Side-chain edits to an antibody Fv modelled against a DUF4287 domain

The antibody covers a largely helical surface of a DUF4287 domain-containing protein from unclassified Candidatus Cloacimonadota, spanning the N-terminal helix, a short loop and the helices flanking that loop. All structures and binding outcomes described here are computed, and none is measured.

Target sequence: MAKNRIEKATESMIKNLQENTGKSMEEWITILNEQALLRTSDKVNFLKVQHSLGHGYAGLIVYQAKLASAGTEESPEELVTKQFIGKENLKPIYDKILEAVLKFGDDVEIAPRNSYVSLRRNVQFAMLTPATKIRFDIALKLKDVVPDEILEAMPNPGMCTHRISLKTEEDITDQVISWIKAAYERA

Starting Fv: VH: QVQLVQSGGGVVQPRRSLRLSCAASGFTFSSFDMHWVRQAPGKGLEWVAVIDMFFGSKYYADSVKGRFTVSRDNSKNTLYLQMNSLRAEDTSVYYCARVNLNLPGAPPNSEPFDTWGQGTLVTVSS VL: QPVLTQPPSASGSPGQRVTISCSGSSSNIGVFAVNWYQQLPGTAPKLLIYSNNNRASGVPDRFSGSKSGTSASLAISGLQSEDEAVYYCAALDLGSSNDIVFGGGTKLTVL

Modelled complex:
């Protein structure tokens, strides 16, 4: 109720802002974020002083910027970078897996999360995780597939059923790529 | 109808405190910045304070900083002004006012008070 | 002293046109829009003109506003006895801690 009315009033303000300034809310958020200000009051004052906005519209921009950052992850590149802090030796494994997976088809979606990277087609078919400082894990959705020397069954299967663990780039064999492709083809 | 109904004024001695109330109806109170504006007897309008709708951030005229506190209770649709350390020069009619940023054709560099309370007299006896 | 300067009084006869000036600076009217308020005797102020030249709801079209540079003007044509009031201009101001600043008010007398 109150949130719906705030959302409705905010939509009108966003339209008015664009019409009267020639800049979209997204452009305003970019302008604000380039300042790298920490305090809400500093952000509001910047918009008022440097861009001649009133209290309410400056507050709207700061509020919308906060909503945009609070409900979303950092950029895909930033999310990946954070996962490999202290695990930089594993990054070449990730890069090589990604290069191979992107060749499977133009319908592959790379979806970084806070602690893993989701590989998706119609549904998720793999999860890439720098699991420890020395181990890179590939979790695969391969229901009813018999494990082998490299393809381990997960003890408590969830969305993914099997796991491949790698320590170096040299561990990325044709068989590893074939298992990932099998999961992709079943998605 | 949009309405602001004020209460809480009166006569008070210097250095004492008083709290003003402004009850809102006919609109979604939480969606608007709210202000206090005062008018000394026979004088013009003077802006006093604002509390914003997004963060509850508070801003004050220099003449009242450190002595006055604006607040709002969105669950009661009520705006407040706590006035401490009152001085003779605080004697005024105090108005609460709503800023409406959705008026047709309003550019974002304006803060129009489209609705005012009826005013509450505060007299600080010398 | 008010930050915005208005004449303290103005007068006109019924049917005439009167203008009320409001002088500011580059820190207020030069960058922010001007609002005008009408205060009838014994009542709260009422929004008359917002954002330089837009009439508030219910305001007759004989009221008009304009802004040029650091000055604003309120014009009232076809003057009527009920227009007798005090008129205030207002704007945001960069020179104060996020203040809205007012003119000193112009008392309009209808003769």
């Amino acid at each position: 109720m109150a949130k719906n009315r705030i959302e409705k009033a905010t939509e009108s303000m966003i339209k008015n802002l664009q019409e009267n300034t020639g800049k979209s809310m997204e452009e305003w958020i970019t302008i604000l974020n380039e300042q790298a200000l920490l305090r809400t009051s500093d952000k509001v004052n910047f918009l008022k002083v440097q861009h001649s906005l009133g209290h309410g519209y400056a507050g709207l921009i700061v509020y919308q910027a906060k909503l945009a950052s609070a409900g979303t992850e950092e950029s895909p590149e930033e999310l990946v970078t954070k996962q490999f802090i202290g695990k930089e030796n594993l990054k070449p494994i990730y890069d090589k897996i990604l290069e191979a997976v992107l060749k499977f088809g133009d319908d592959v979606e790379i979806a970084p999360r806070n602690s893993y990277v989701s590989l998706r087609r119609n549904v998720q078919f793999a999860m890439l995780t720098p699991a420890t400082k020395i181990r890179f894990d590939i979790a695969l959705k391969l229901k009813d597939v018999v494990p082998d020397e490299i393809l381990e069954a997960m003890p408590n299967p969830g969305m993914c059923t099997h796991r491949i663990s790698l320590k170096t780039e040299e561990d990325i064999t044709d068989q590893v790529i074939s298992w990932i492709k099998a999961a992709y083809e079943r998605a | 109808q949009v309405q602001l109904v004020q209460s809480g004024g009166g006569v008070v001695q210097p250095r004492r405190s008083l709290r003003l109330s402004c009850a809102a109806s006919g609109f979604t109170f939480s969606s608007f910045d709210m202000h206090w504006v005062r008018q000394a007897p026979g004088k013009g309008l003077e802006w006093v304070a604002v509390i914003d709708m997004f963060f509850g951030s508070k801003y004050y005229a220099d003449s009242v900083k450190g002595r006055f506190t604006v607040s709002r209770d969105n669950s009661k649709n009520t705006l407040y002004l706590q006035m401490n350390s009152l001085r003779a020069e605080d004697t005024s009619v105090y108005y609460c006012a709503r800023v409406n940023l959705n008026l047709p054709g309003a550019p974002p560099n304006s803060e129009p008070f489209d609705t005012w309370g009826q005013g509450t007299l505060v007299t600080v006896s010398s | 002293q008010p930050v915005l300067t208005q004449p303290p009084s103005a007068s006109g006869s019924p049917g005439q046109r009167v203008t009320i000036s409001c002088s500011g600076s580059s820190s207020n009217i030069g960058v922010f829009a001007v609002n005008w308020y009408q205060q009838l005797p014994g009542t709260a102020p009422k929004l008359l003109i917002y954002s330089n030249n837009n009439r508030a709801s219910g305001v007759p079209d004989r009221f008009s506003g304009s802004k040029s540079g650091t000055s604003a003007s309120l014009a009232i044509s076809g003057l009527q006895s009920e227009d007798e009031a005090v008129y205030y201009c207002a704007a945001l101001d960069l020179g104060s801690s996020n203040d809205i600043v007012f003119g000193g008010g112009t008392k309009l007398t209808v003769l």

Numbering is sequential along each chain. Antibody residues are labelled VH or VL, and unlabelled residues belong to the target. Each design is made from, and compared with, the best design so far.

The first design combines VH Phe54→Val in CDR-H2 with VH Ala106→Ser in CDR-H3. The phenylalanine lies against Gly59, Leu60 and Tyr63, while the alanine grazes Asn20. The pair is predicted to be deleterious. The valine touches Ile6 and Tyr63, and the serine's backbone hydrogen-bonds to Asn20. Lost aromatic coverage of Gly59 and Leu60 is a plausible cause, although the edits are not separated.

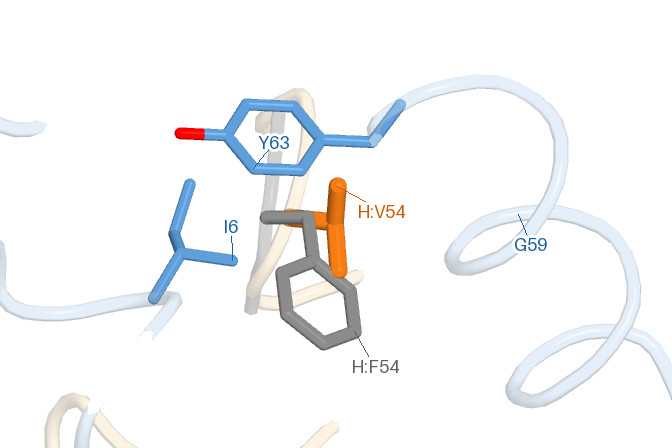
VH Phe54→Val near target Ile6, Gly59 and Tyr63, with the old side chain (overlaid on the new pose) gray, the new one orange and target residues blue. Dashes in these pictures mark polar contacts in a single prediction; a bond that most other predictions lack is treated as absent in the text.

VH Asp33→Gln in CDR-H1 comes with VH Asn102→Gln in CDR-H3. The aspartate brushes His55 and Gly56, and the asparagine lightly meets Ala9, Ser12, Met13 and Asn16. The predicted effect is strongly deleterious, and the complex cannot be placed reliably. Both side chains lengthen, so crowding at either site is possible.

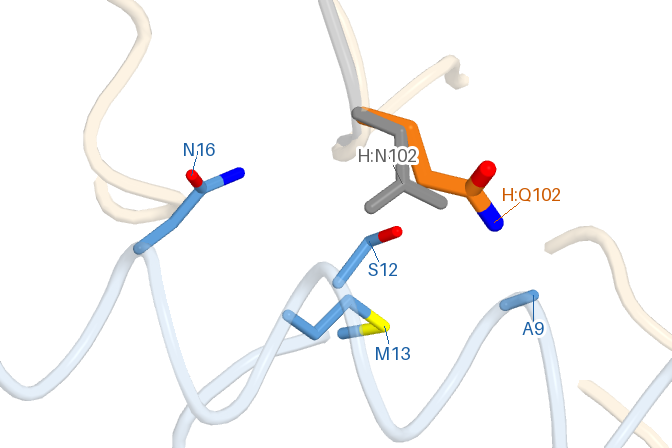
VH Asn102→Gln, overlaid on the earlier pose, beside target Ala9, Ser12, Met13 and Asn16.

Another design pairs VH Phe54→Tyr, at the ring covering Gly59, Leu60 and Tyr63, with VH Leu101→Asn. This CDR-H3 leucine rests against Met13, Gly56 and Tyr57, and its backbone hydrogen-bonds to Tyr57. Together the edits are predicted to be strongly deleterious, leaving no trustworthy binding geometry. Each adds polarity to a hydrophobic contact, and either could be responsible.

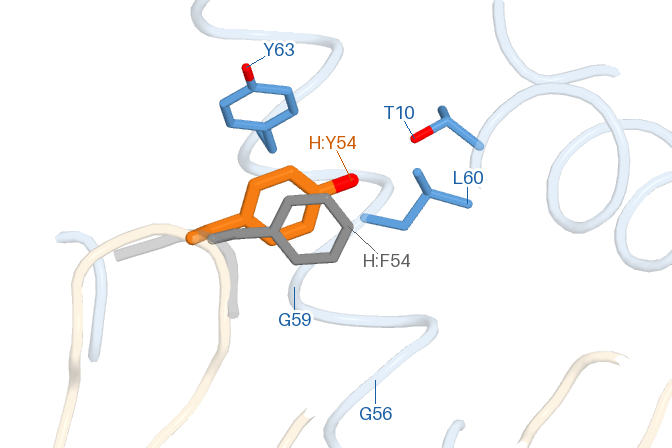
VH Phe54→Tyr, overlaid on the earlier pose, beside target Gly59, Leu60 and Tyr63.

VH Glu111→Asn alters a CDR-H3 residue that lies along Gly54 and His55 and hydrogen-bonds to the backbone of His55 and Gly56. This edit is predicted to be deleterious. The asparagine only skims Gly56, and the hydrogen bonds disappear. A carboxylate probably suits the backbone NH groups at the start of this helix better than an uncharged amide does.

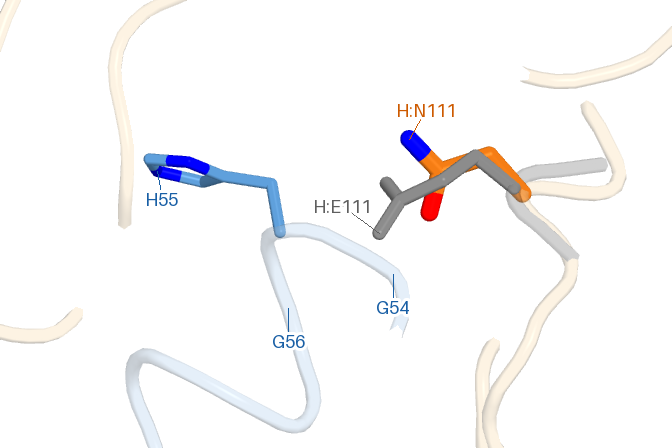
VH Glu111→Asn beside target Gly54, His55 and Gly56.

VH Glu111→Asp shortens the same backbone-binding side chain and is accompanied by VL Asn98→Phe, at a CDR-L3 position without persistent target contact. The combination is predicted to be neutral and is not kept. The aspartate retains both hydrogen bonds, suggesting that charge matters more than length here, and the phenylalanine finds no lasting partner. Elsewhere, the VH Ala106 backbone bonds to Asn20 and VH Met53 leaves Met13.

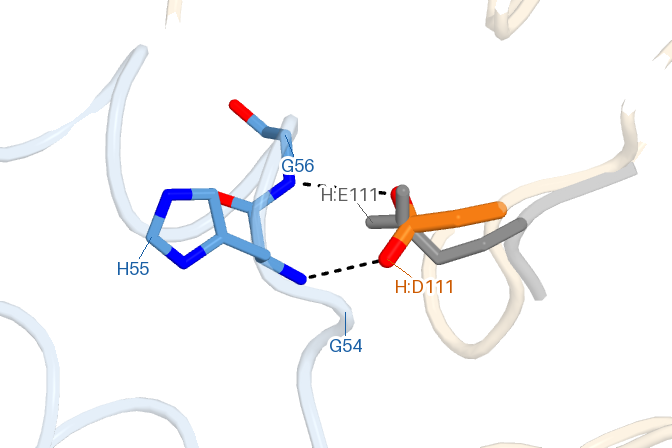
VH Glu111→Asp beside target Gly54, His55 and Gly56.

VH Asp33→Asn removes a charge near His55 and Gly56, while VH Asn109→Tyr enlarges a CDR-H3 residue that grazes Ser52 and Gly54. A strongly deleterious effect is predicted, with no dependable model of the complex. Both designs that replace VH Asp33 fare badly, hinting that its charge matters, but each carries another edit, and here the tyrosine may simply be too bulky.

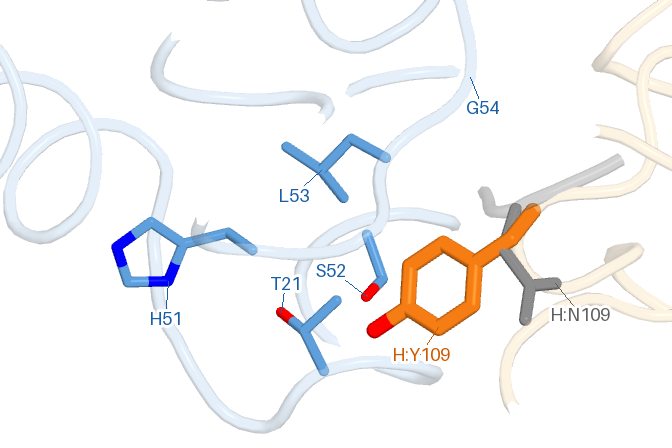
VH Asn109→Tyr, overlaid on the earlier pose, beside target Ser52, Leu53 and Gly54.

VH Phe55→Tyr adds a hydroxyl to the CDR-H2 ring that contacts Thr40, Val62, Tyr63 and Lys66. It is predicted to be deleterious. The tyrosine keeps Tyr63 and Lys66 but loses Thr40 and Val62, perhaps because the hydroxyl prevents the ring from settling against them.

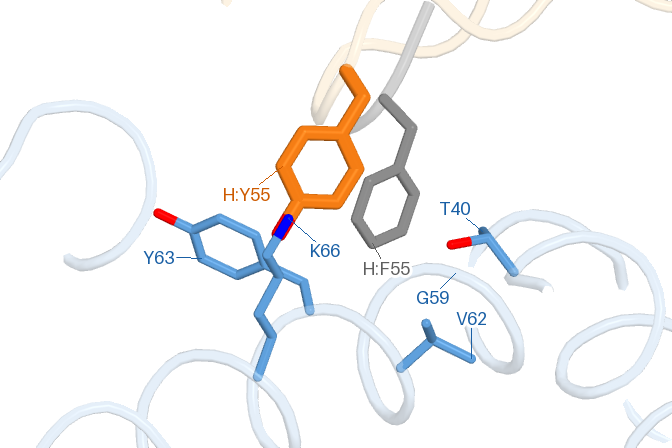
VH Phe55→Tyr among target Thr40, Val62, Tyr63 and Lys66.

VH Pro107→Lys, at a CDR-H3 residue barely reaching Asn20, is combined with VL Phe32→Tyr, at a CDR-L1 ring resting on Ser52. The pair is predicted to be beneficial and becomes the best design so far. The tyrosine keeps Ser52 and hydrogen-bonds to the Lys48 backbone, whereas the lysine only brushes Asn20 and Tyr57. The new bond may outweigh lost contacts of VH Met53 with Met13 and VH Glu111 with His55, though neither edit is tested alone.

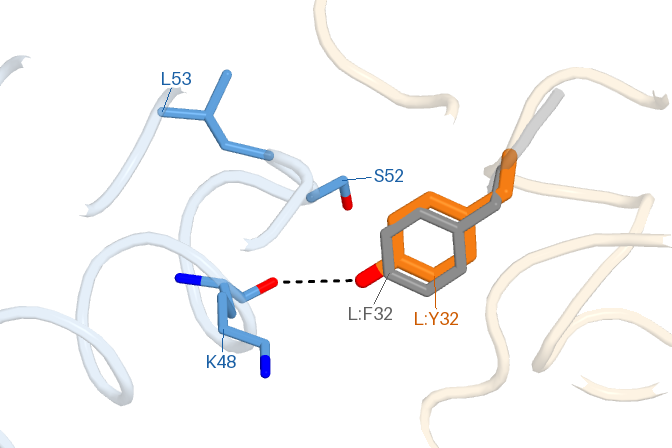
VL Phe32→Tyr beside target Lys48, Ser52 and Leu53.

VL Asp99→Ile replaces a CDR-L3 residue that forms a salt bridge with Lys48. The edit is predicted to be beneficial and is carried forward. The isoleucine sits against His55, as VH Glu111 does once more, while VH Asp52 loses its hydrogen bond and packing there. VL Tyr32 gains a bond to the Leu53 backbone, and VL Leu92 meets Gly54. Closer fit around this loop seems worth more than the ion pair.

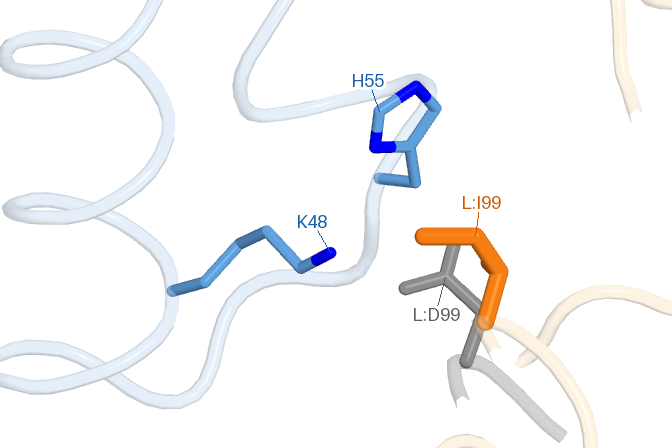
VL Asp99→Ile near target Lys48 and His55.

VH Ala106→Tyr puts a large ring where the alanine only just touches Asn20. The predicted result is deleterious. The tyrosine leans on Tyr57 and VH Met53 regains Met13, but VL Leu92 loses His55. The contacts do not clearly explain the outcome.

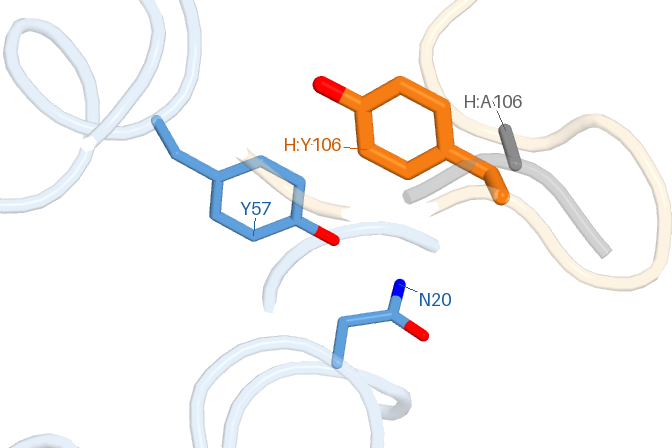
VH Ala106→Tyr near target Asn20 and Tyr57.

VH Ser30→Glu in CDR-H1 and VH Asp52→Pro in CDR-H2 change residues in faint contact with Ile6 and His55, respectively. This design is predicted to be strongly deleterious. The glutamate forms a salt bridge with Arg5, but the proline has no stable contact, and VH Phe55 loses Thr40, Val62 and Tyr63. Proline may distort the loop that presents this ring, although its effect is not isolated.

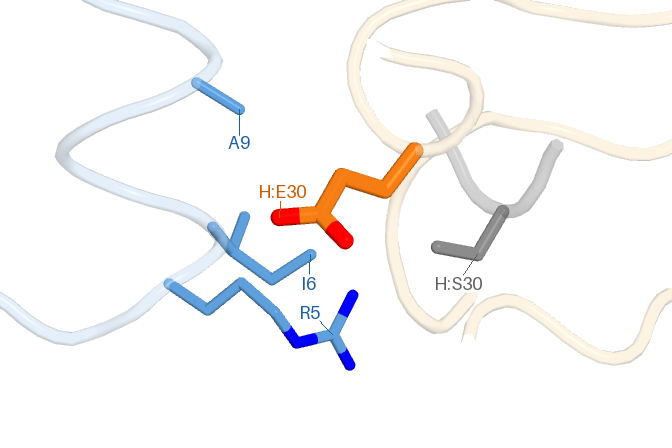
VH Ser30→Glu beside target Arg5, Ile6 and Ala9.

VH Pro108→Asp changes a CDR-H3 residue that lies against Asn20 and Tyr57 and shares a backbone-to-backbone hydrogen bond with Gly54. The edit is predicted to be deleterious. The aspartate preserves these contacts and adds Thr21, while VH Met53 regains Met13 and VL Tyr32 loses Ser52. The cost may come from partly burying a charge or giving up proline's rigidity.

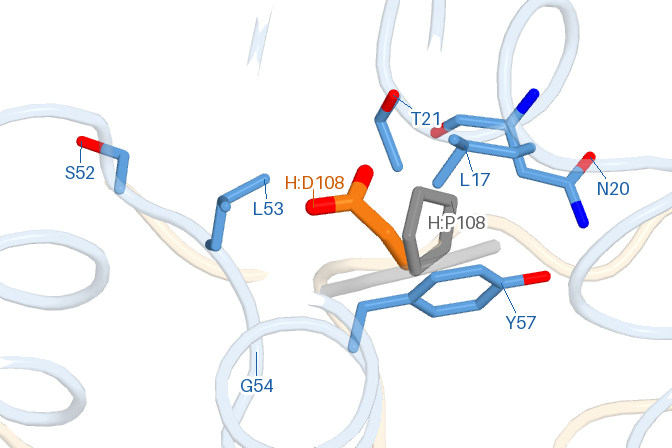
VH Pro108→Asp among target Asn20, Thr21, Gly54 and Tyr57.

VH Leu101→Tyr enlarges the side chain touching Met13, Gly56 and Tyr57. It is predicted to be neutral, so the leucine stays. The tyrosine covers the same residues without the backbone hydrogen bond to Tyr57, suggesting that the site accepts either an aliphatic or an aromatic group.

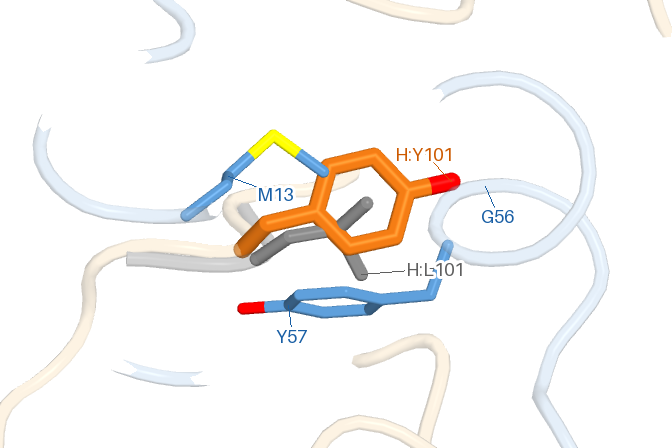
VH Leu101→Tyr beside target Met13, Gly56 and Tyr57.

VH Ser31→Val, at a CDR-H1 residue skimming Arg5, Ile6 and Ala9, is paired with VL Leu92→Asn, at a CDR-L3 residue lying against Gly54 and His55. These edits are predicted to be beneficial, and both are kept. The valine nestles against Ile6 and Ala9, while the asparagine touches the loop region only lightly. VH Asp52 recovers its hydrogen bond to His55, and VH Glu111 closes on Gly54. Either added hydrophobic contact or relieved crowding near His55 could account for the gain.

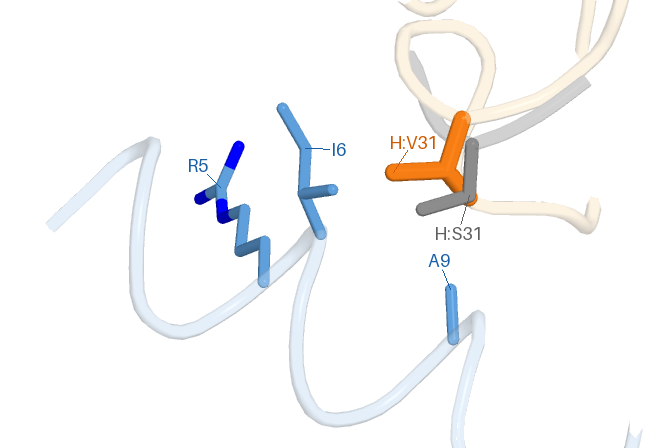
VH Ser31→Val beside target Arg5, Ile6 and Ala9.

The best design overall carries VH Ser31→Val and Pro107→Lys with VL Phe32→Tyr, Leu92→Asn and Asp99→Ile. It is predicted to bind far better than the starting Fv, and its interface is modelled with confidence.

Final Fv: VH: QVQLVQSGGGVVQPRRSLRLSCAASGFTFSVFDMHWVRQAPGKGLEWVAVIDMFFGSKYYADSVKGRFTVSRDNSKNTLYLQMNSLRAEDTSVYYCARVNLNLPGAKPNSEPFDTWGQGTLVTVSS VL: QPVLTQPPSASGSPGQRVTISCSGSSSNIGVYAVNWYQQLPGTAPKLLIYSNNNRASGVPDRFSGSKSGTSASLAISGLQSEDEAVYYCAANDLGSSNIIVFGGGTKLTVL

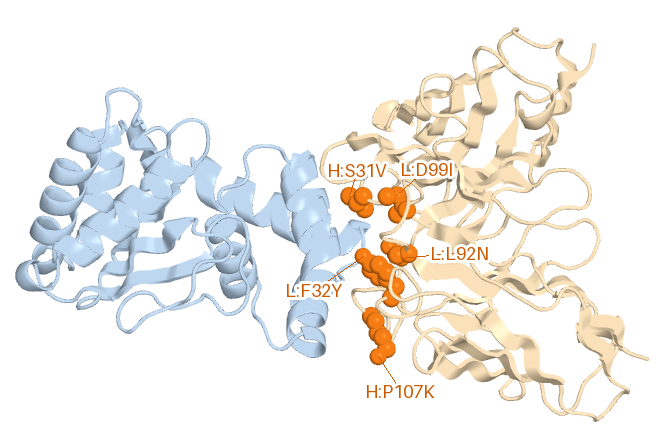
The final complex, with the target pale blue, the antibody pale orange and side chains that differ from the start as orange spheres.

The predictions favor hydrophobic coverage of the target helices: phenylalanines at VH 54 and 55 around Tyr63, leucine or tyrosine at VH 101 against Met13 and Tyr57, and proline at VH 108. Around Gly54, His55 and Gly56, they favor a carboxylate at VH 111 to engage the backbone and isoleucine at VL 99 against the histidine. Valine at VH 31 facing Ile6 and Ala9, and tyrosine at VL 32 bonding to the Leu53 backbone, also look suitable, though each arrives with a second edit.

The predictions disfavor a hydroxyl on the VH 55 ring, an amide at VH 111, aspartate at VH 108 and tyrosine at VH 106. Paired edits further suggest caution over replacing VH Asp33, placing proline at VH 52 or introducing a small polar residue at VH 101. Salt bridges to Arg5 or Lys48 appear less valuable than a close fit to the helices and the loop.